User: The target is the UPF0033 domain-containing protein from Aeromonas.

Target sequence: MERVDLRALRCPEPLIRVKLWLREAATGETRELLLSDPGSRRDIPRYLTRMGHHWETCEESADHLHLRVQVCHKELL

Starting nanobody, numbered sequentially like the target: QVQLVESGGGSVQAGGSLRLSCAASGYPLILFPTGWFRQAPGKEREGVAALNPELGSTYYADSVKGRFTVSLDNAKNTVYLQMNSLKPEDTALYYCAAVAFIEGGGLKASYYRYWGQGTQVTVSA

Here is the predicted structure of the unmutated complex.
């Protein structure tokens, strides 16, 4: 499972990276994300939920959020 | 950093046409909603047209429906506003705007984080 460290990036860069990945990713594909930017930590989970993807928190602290994401494109449902 | 640069403004007689351009840098326009707004002197800024590429949807103010068309050229990372059948009431400073969040775009200025400097459109009778 690929782990992508986005902690050095600030809004909107982490969301840009996630959107670009999801455009190319197949349903069932997984990835772990490390996020630091407060806006990204709030918005990326909300975006994943809105688009129908699965995600869970692996670890969370004041300084970072570690997510596991599984791609689930709506058109296949 | 995110920058939006409008161009294509100018003076035209009523009934004429203009095409405004909004070139973005540091911001892939295909991934996010983009909107056009305008402000005439002494008036509140109003939404004119918007495009949401993820949804494939466009939005227009009632006052411009059928006359204005918003579009995206992904290769140039540029959004256009084609303005036909221009009226003196269309005279305003026109702004391109882009979101920073997942909130829907549409015609509400409060949804937009990044703004260009504006380009003047003047329509004479």
């Amino acid at each position: 499972m690929e782990r992508v460290d986005l902690r050095a990036l600030r809004c909107p860069e982490p969301l840009i990276r996630v959107k670009l990945w999801l455009r190319e990713a197949a349903t069932g594909e997984t990835r772990e994300l490390l996020l630091s930017d407060p806006g990204s930590r709030r918005d990326i989970p909300r975006y994943l939920t809105r688009m129908g993807h699965h995600w869970e928190t692996c670890e969370e602290s004041a300084d970072h959020l570690h997510l596991r994401v599984q791609v689930c494109h709506k058109e296949l449902l | 950093q995110v920058q939006l640069v409008e161009s294509g403004g100018g003076s035209v007689q009523a009934g004429g046409s203009l095409r405004l351009s909004c070139a973005a840098s540091g911001y892939p326009l295909i991934l996010f909603p983009t909107g056009w707004f305008r402000q005439a002197p002494g008036k509140e800024r109003e939404g004119v047209a918007a495009l949401n590429p993820e949804l494939g949807s466009t939005y227009y103010a009632d006052s411009v429906k059928g006359r204005f068309t918003v579009s995206l050229d992904n290769a140039k990372n540029t959004v256009y506003l084609q303005m036909n059948s221009l009226k003196p009431e269309d005279t305003a400073l026109y702004y391109c705007a882009a979101v920073a969040f997942i909130e829907g775009g549409g015609l509400k200025a409060s949804y937009y984080r990044y703004w260009g400097q504006g380009t003047q459109v003047t329509v004479s009778a």

Reply: All structures and binding effects discussed here are inferred by computation, not observed in experiments.

User: What does L31I/A100P/K108D do in the first round?

Reply: It is predicted to improve binding, and all three substitutions carry forward. In CDR1, Ile31 keeps leucine's backbone hydrogen bond to target Lys19 and most of its packing, but leaves Ile16. In CDR3, where Ala100 only grazed the target, Pro100 rests against Pro12 and Ile16 and makes a backbone hydrogen bond to Lys19. Position 108 has no lasting contact either way. The pose also shifts, bringing binder Tyr27 onto target Glu13, Ile16 and Leu20. Proline may stiffen its loop usefully, but no substitution can be credited alone.

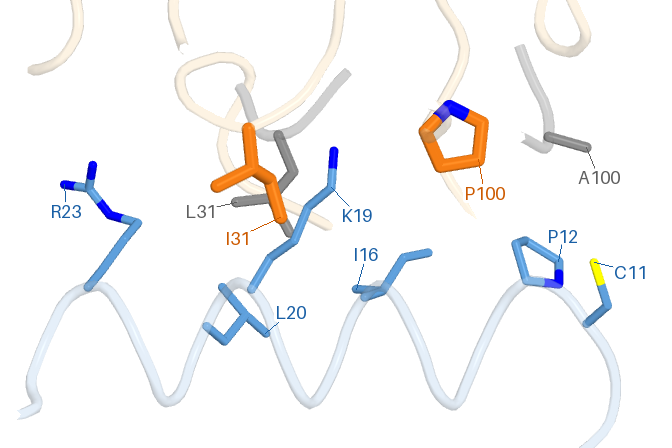
L31I and A100P near target Pro12, Ile16, Lys19 and Leu20, with old side chains gray, new ones orange and target residues blue. Dashes in these pictures mark polar contacts in a single prediction; the text follows the consensus of the predictions, so the two can differ.

User: What about Y27F/I30P/E54Y?

Reply: The modelled interface deteriorates sharply, leaving no reliable pose. Phenylalanine lacks the hydroxyl with which Tyr27 probably hydrogen-bonds to target Glu13. Proline constrains CDR1 where Ile30 met target Arg23, and tyrosine cannot reproduce the salt bridge from Glu54 in CDR2 to target Lys19. Any of these could contribute.

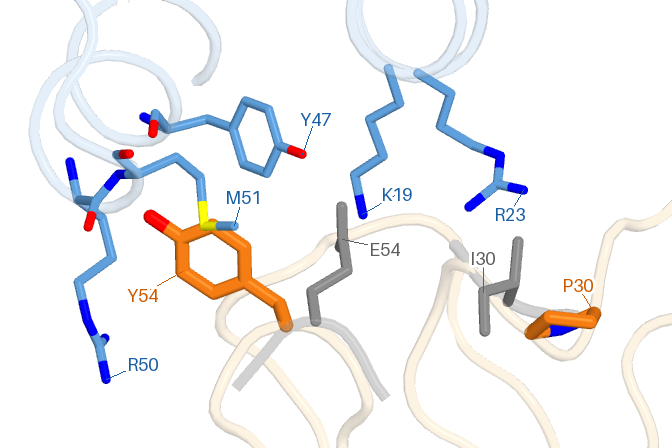
E54Y and I30P overlaid on the earlier pose, near target Lys19, Arg23 and Tyr47.

User: How does N52D/A109P/R113M compare?

Reply: It is about level by the score and is not kept. Binder positions 52 and 109 have no persistent target contact before or after. Met113 lies against target Pro12 as arginine did, suggesting that this contact needs no positive charge.

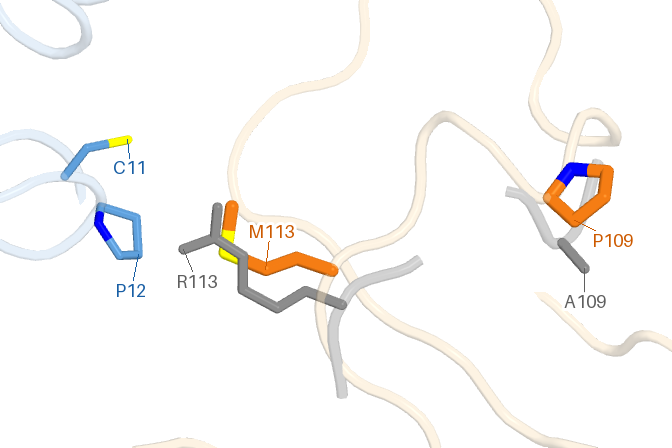
R113M and A109P, with target Cys11 and Pro12.

User: And I102A on its own?

Reply: This is predicted to impair binding. Ile102 in CDR3 packed against target Tyr47, while alanine offers only a backbone hydrogen bond to Arg50. Binder Pro100 also loses target Ile16. A methyl group is probably too small to cover the tyrosine ring.

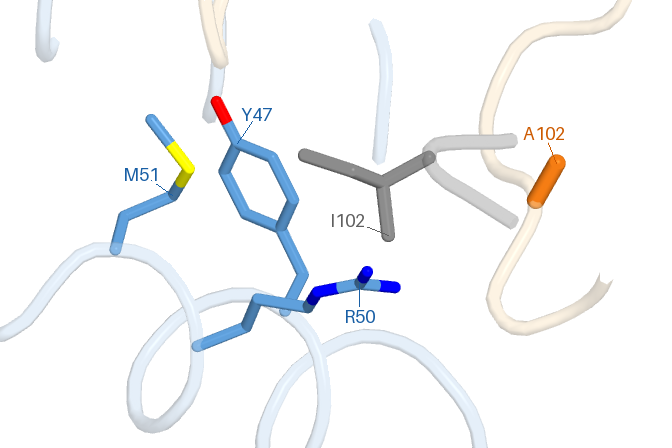
I102A beside target Tyr47, Arg50 and Met51.

User: What happens with L55E?

Reply: It is predicted to destabilize the complex greatly. Leu55 in CDR2 leaned on target Arg50, and glutamate trades that packing for a salt bridge. In this design, the charge pair may not repay the lost nonpolar contact and the cost of stripping water from a carboxylate.

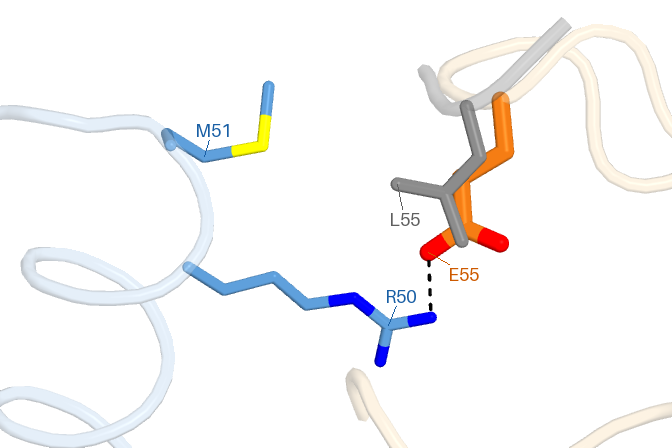
L55E beside target Arg50 and Met51.

User: Next is L55I/F101R/R113P.

Reply: That variant is far inferior by the score, with no dependable placement on the target. Phe101 in CDR3 touched target Cys11, Pro12, Leu15 and Asp43, a mostly nonpolar patch that may suit arginine poorly. Branching at binder position 55 and proline at 113 could also disturb their contacts with target Arg50 and Pro12.

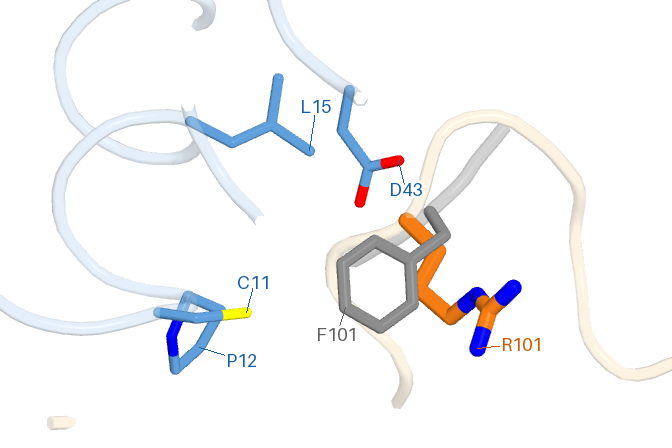
F101R with target Cys11, Pro12, Leu15 and Asp43.

User: How does I30V/E54P/F101L fare?

Reply: Binding is predicted to be severely impaired, and the pose becomes uncertain. Proline removes Glu54's salt bridge to target Lys19 and hydrogen bond to Tyr47. Valine and leucine stay hydrophobic but offer less surface toward target Arg23 and the Leu15 patch, respectively. Their separate effects are unknown.

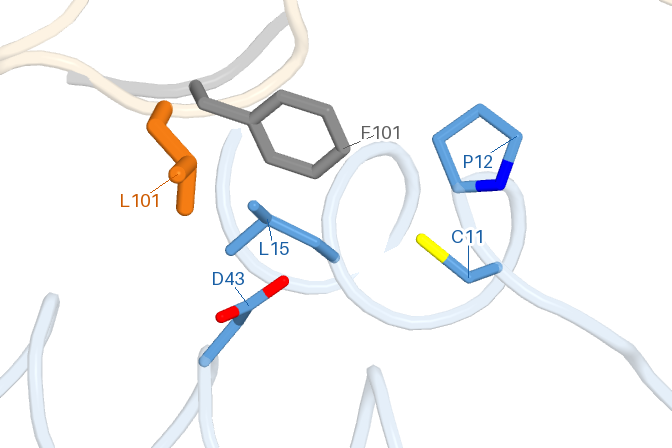
F101L with target Cys11, Pro12, Leu15 and Asp43.

User: What follows from P100T/E103L/R113G?

Reply: A large deterioration of the modelled interface, with no credible pose. All three alter CDR3: threonine replaces the ring that sat on target Pro12 and Ile16, leucine removes the salt bridge to Arg46, and glycine deletes a side chain touching Pro12. The loop may lose both rigidity and grip.

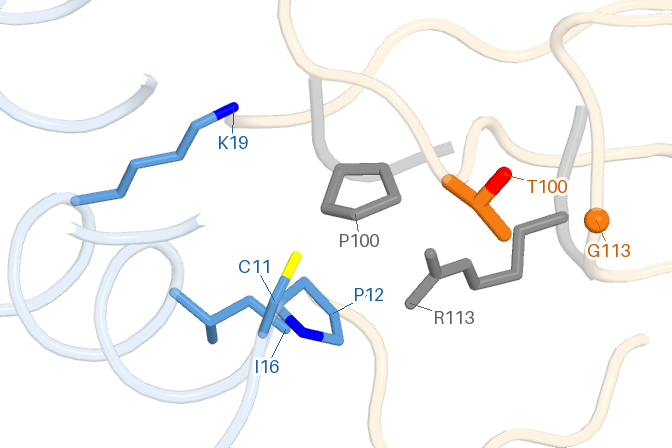
P100T and R113G overlaid on the earlier pose, near target Pro12, Ile16 and Lys19.

User: And Y27D/F32Q/F101W?

Reply: These are predicted to destabilize the complex heavily, and no trustworthy pose emerges. Binder Tyr27 and Phe32 both covered target Ile16, a job polar replacements probably do poorly. Asp27 might also repel target Glu13, and tryptophan might crowd the site Phe101 occupied.

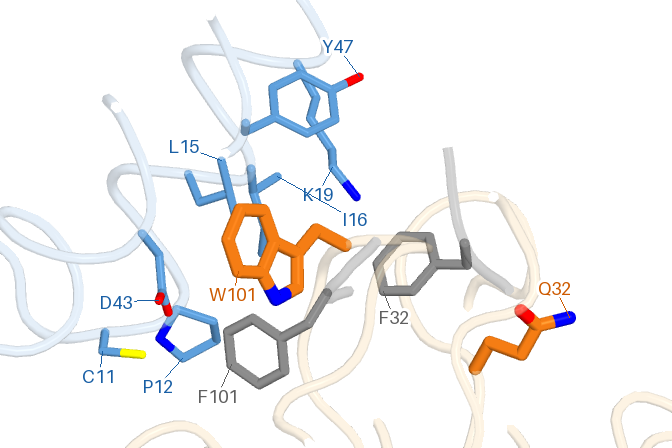
F101W and F32Q near target Pro12, Leu15, Ile16 and Asp43.

User: What does L55D do?

Reply: It is inferior by the score, though less so than glutamate was. Aspartate likewise exchanges packing on target Arg50 for a salt bridge, and binder Ile102 loses target Tyr47. Leucine's nonpolar contact seems more useful in this design than either acid.

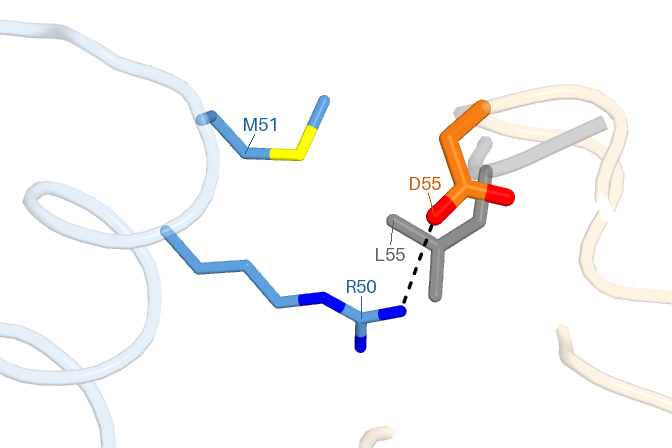
L55D beside target Arg50 and Met51.

User: How about G106L/R113M/Y114F?

Reply: The modelled interface improves, making this the best design so far. Phe114 settles against target Pro12, which tyrosine only brushed, and Met113 retains its contact there. Leu106, like glycine, has no regular target contact. Binder Phe101 moves from target Cys11 and Pro12 toward Arg46, Tyr47 and Arg50. A more hydrophobic cover for Pro12 may help, but credit cannot be divided, and R113M earlier belonged to a neutral combination.

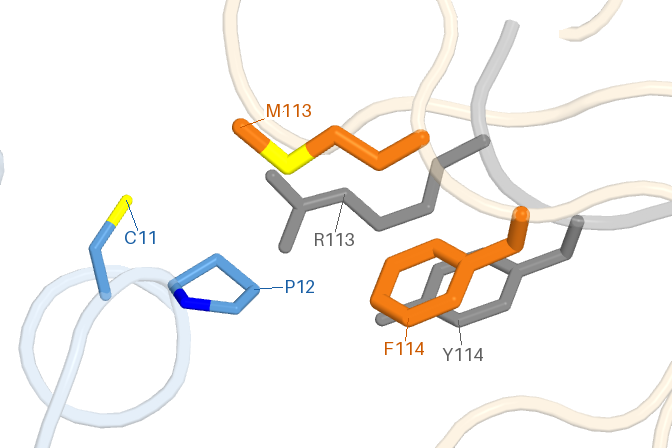
R113M and Y114F beside target Cys11 and Pro12.

User: On that design, what does E54Y do alone?

Reply: It is predicted to impair binding. Tyrosine still hydrogen-bonds to target Tyr47 and packs against Lys19, Met51 and Leu77, but the salt bridge to Lys19 is gone. Binder Ile31 also leaves target Arg23. Pairing with the lysine's charge apparently matters more than added bulk.

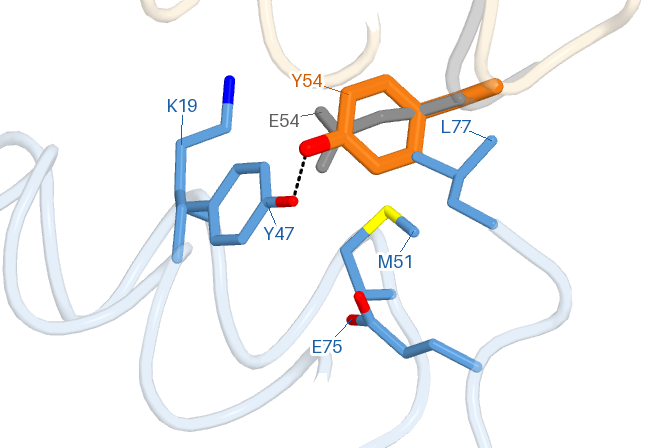
E54Y among target Lys19, Tyr47, Met51 and Leu77.

User: And E103L by itself?

Reply: The complex is predicted to be destabilized. Glu103 formed a salt bridge with target Arg46, whereas leucine hardly reaches Arg46 or Arg50. Facing these arginines, an acid seems to fit better than a hydrocarbon.

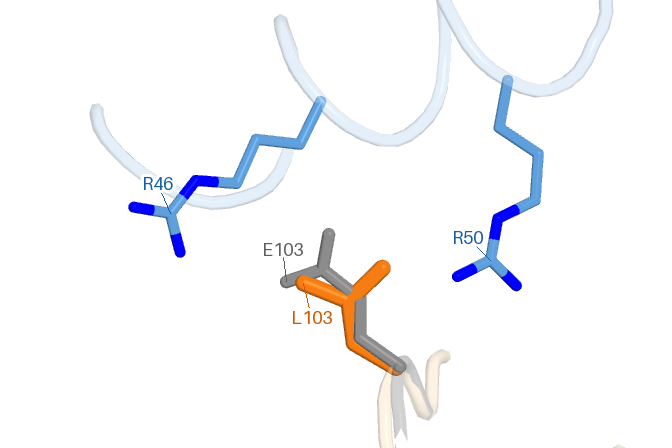
E103L facing target Arg46 and Arg50.

User: What does L55E do in the current background?

Reply: This time it is essentially unchanged by the score, so leucine stays. Leu55 now only skims target Arg50 and Met51, so there is perhaps less to lose. Glutamate both packs and forms a salt bridge with Arg50, while binder Ile102 loses its backbone hydrogen bond to that arginine. The same substitution can evidently behave differently as its surroundings change.

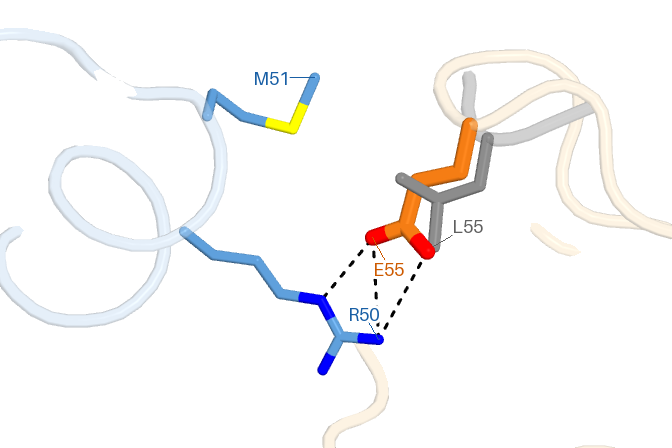
L55E with target Arg50 and Met51.

User: Then I30F/F32Q/I102S?

Reply: The modelled interface deteriorates. Phe30 makes fuller contact with target Arg23 than isoleucine did, but Gln32 gives up most of the packing on Ile16, and Ser102 lacks the backbone hydrogen bond to Arg50. Binder Tyr27 and Pro28 also lose target Leu20. Together, the losses probably outweigh the gain.

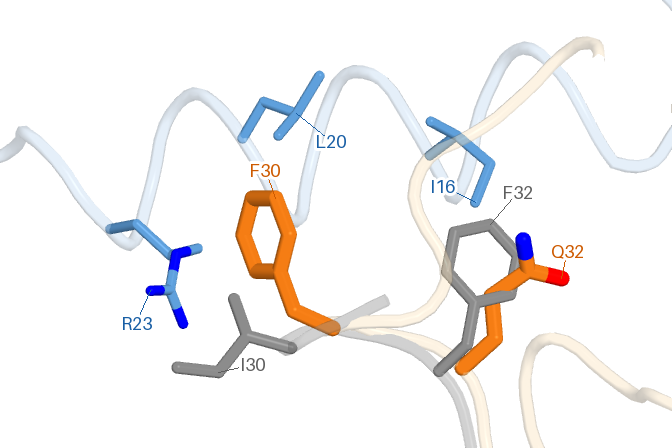
F32Q and I30F near target Ile16, Leu20 and Arg23.

User: Where does Y27L/F32Y/E103F land?

Reply: It is much inferior by the score, and its pose cannot be trusted. Leu27 cannot make tyrosine's side-chain hydrogen bond to target Glu13, Tyr32 adds a hydroxyl where phenylalanine met nonpolar Ile16, and Phe103 cannot form the salt bridge to Arg46. Losing that acid already hurt on its own, so it plausibly contributes.

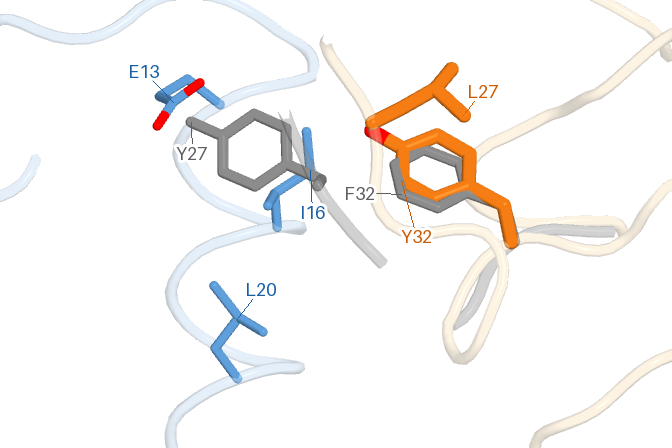
Y27L and F32Y near target Glu13, Ile16 and Leu20.

User: What is the effect of I31K/P100L/F114K?

Reply: It is predicted to impair binding drastically, with no convincing pose. Lys31 would face target Lys19 and Arg23, inviting repulsion, and Lys114 puts a charge where a ring covered target Pro12. Leu100 gives up proline's compact fit against target Pro12, Leu15 and Ile16. No single cause can be isolated.

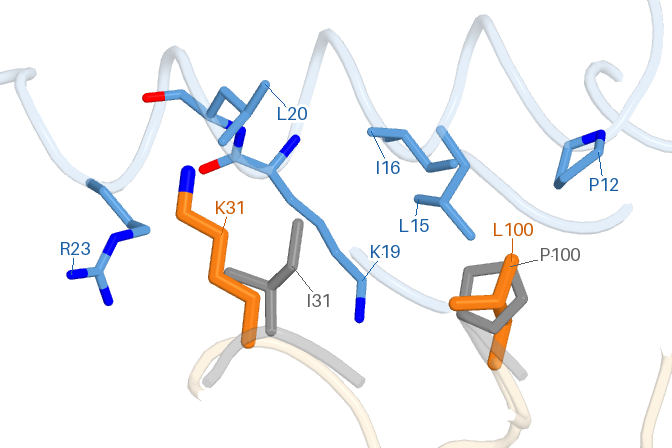
P100L and I31K overlaid on the earlier pose, near target Pro12, Ile16, Lys19 and Arg23.

User: And P33I?

Reply: It is predicted to stabilize the complex and is kept. Pro33 in CDR1 scarcely touched target Lys19, and isoleucine has no consistent target contact, so its own contacts do not explain the gain. Binder Glu103 acquires a further salt bridge, to target Arg50, perhaps through an indirect adjustment of the loops.

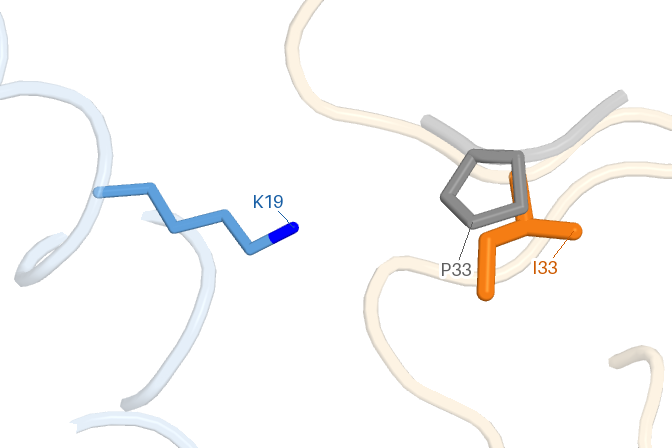
P33I with target Lys19.

User: Which design is best overall, and what does this target want?

Reply: The best carries L31I/P33I/A100P/G106L/K108D/R113M/Y114F. It is far superior to the start by the score, and its interface is predicted with confidence.

Final sequence: QVQLVESGGGSVQAGGSLRLSCAASGYPLIIFITGWFRQAPGKEREGVAALNPELGSTYYADSVKGRFTVSLDNAKNTVYLQMNSLKPEDTALYYCAAVPFIEGGLLDASYYMFWGQGTQVTVSA

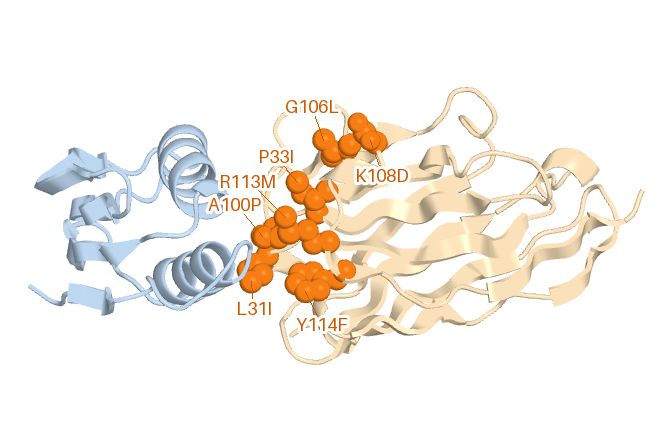
The final complex, with the target pale blue, the binder pale orange and side chains that differ from the start as orange spheres.

The predictions favor nonpolar cover for target Pro12, Leu15, Ile16 and Leu20, supplied by binder Tyr27, Pro28, Ile31, Phe32, Pro100, Phe101, Met113 and Phe114. Tyr27 adds a hydrogen bond to target Glu13, and Phe101 also reaches target Asp43, Arg46, Tyr47 and Arg50. Much of the evidence for these side chains comes from combined substitutions.

Single substitutions give firmer support to glutamate at binder position 54, facing target Lys19 and Tyr47, and at 103, facing Arg46 and Arg50. They also favor isoleucine over alanine at 102 and over proline at 33. Backbone hydrogen bonds from binder positions 31 and 100 to target Lys19, and from 102 to Arg50, complete the modelled interface.

The predictions argue against removing either glutamate, shrinking Ile102 or, less certainly, putting polar groups on the hydrophobic patch. A new salt bridge is not automatically a gain: an acid at binder position 55 is at best neutral.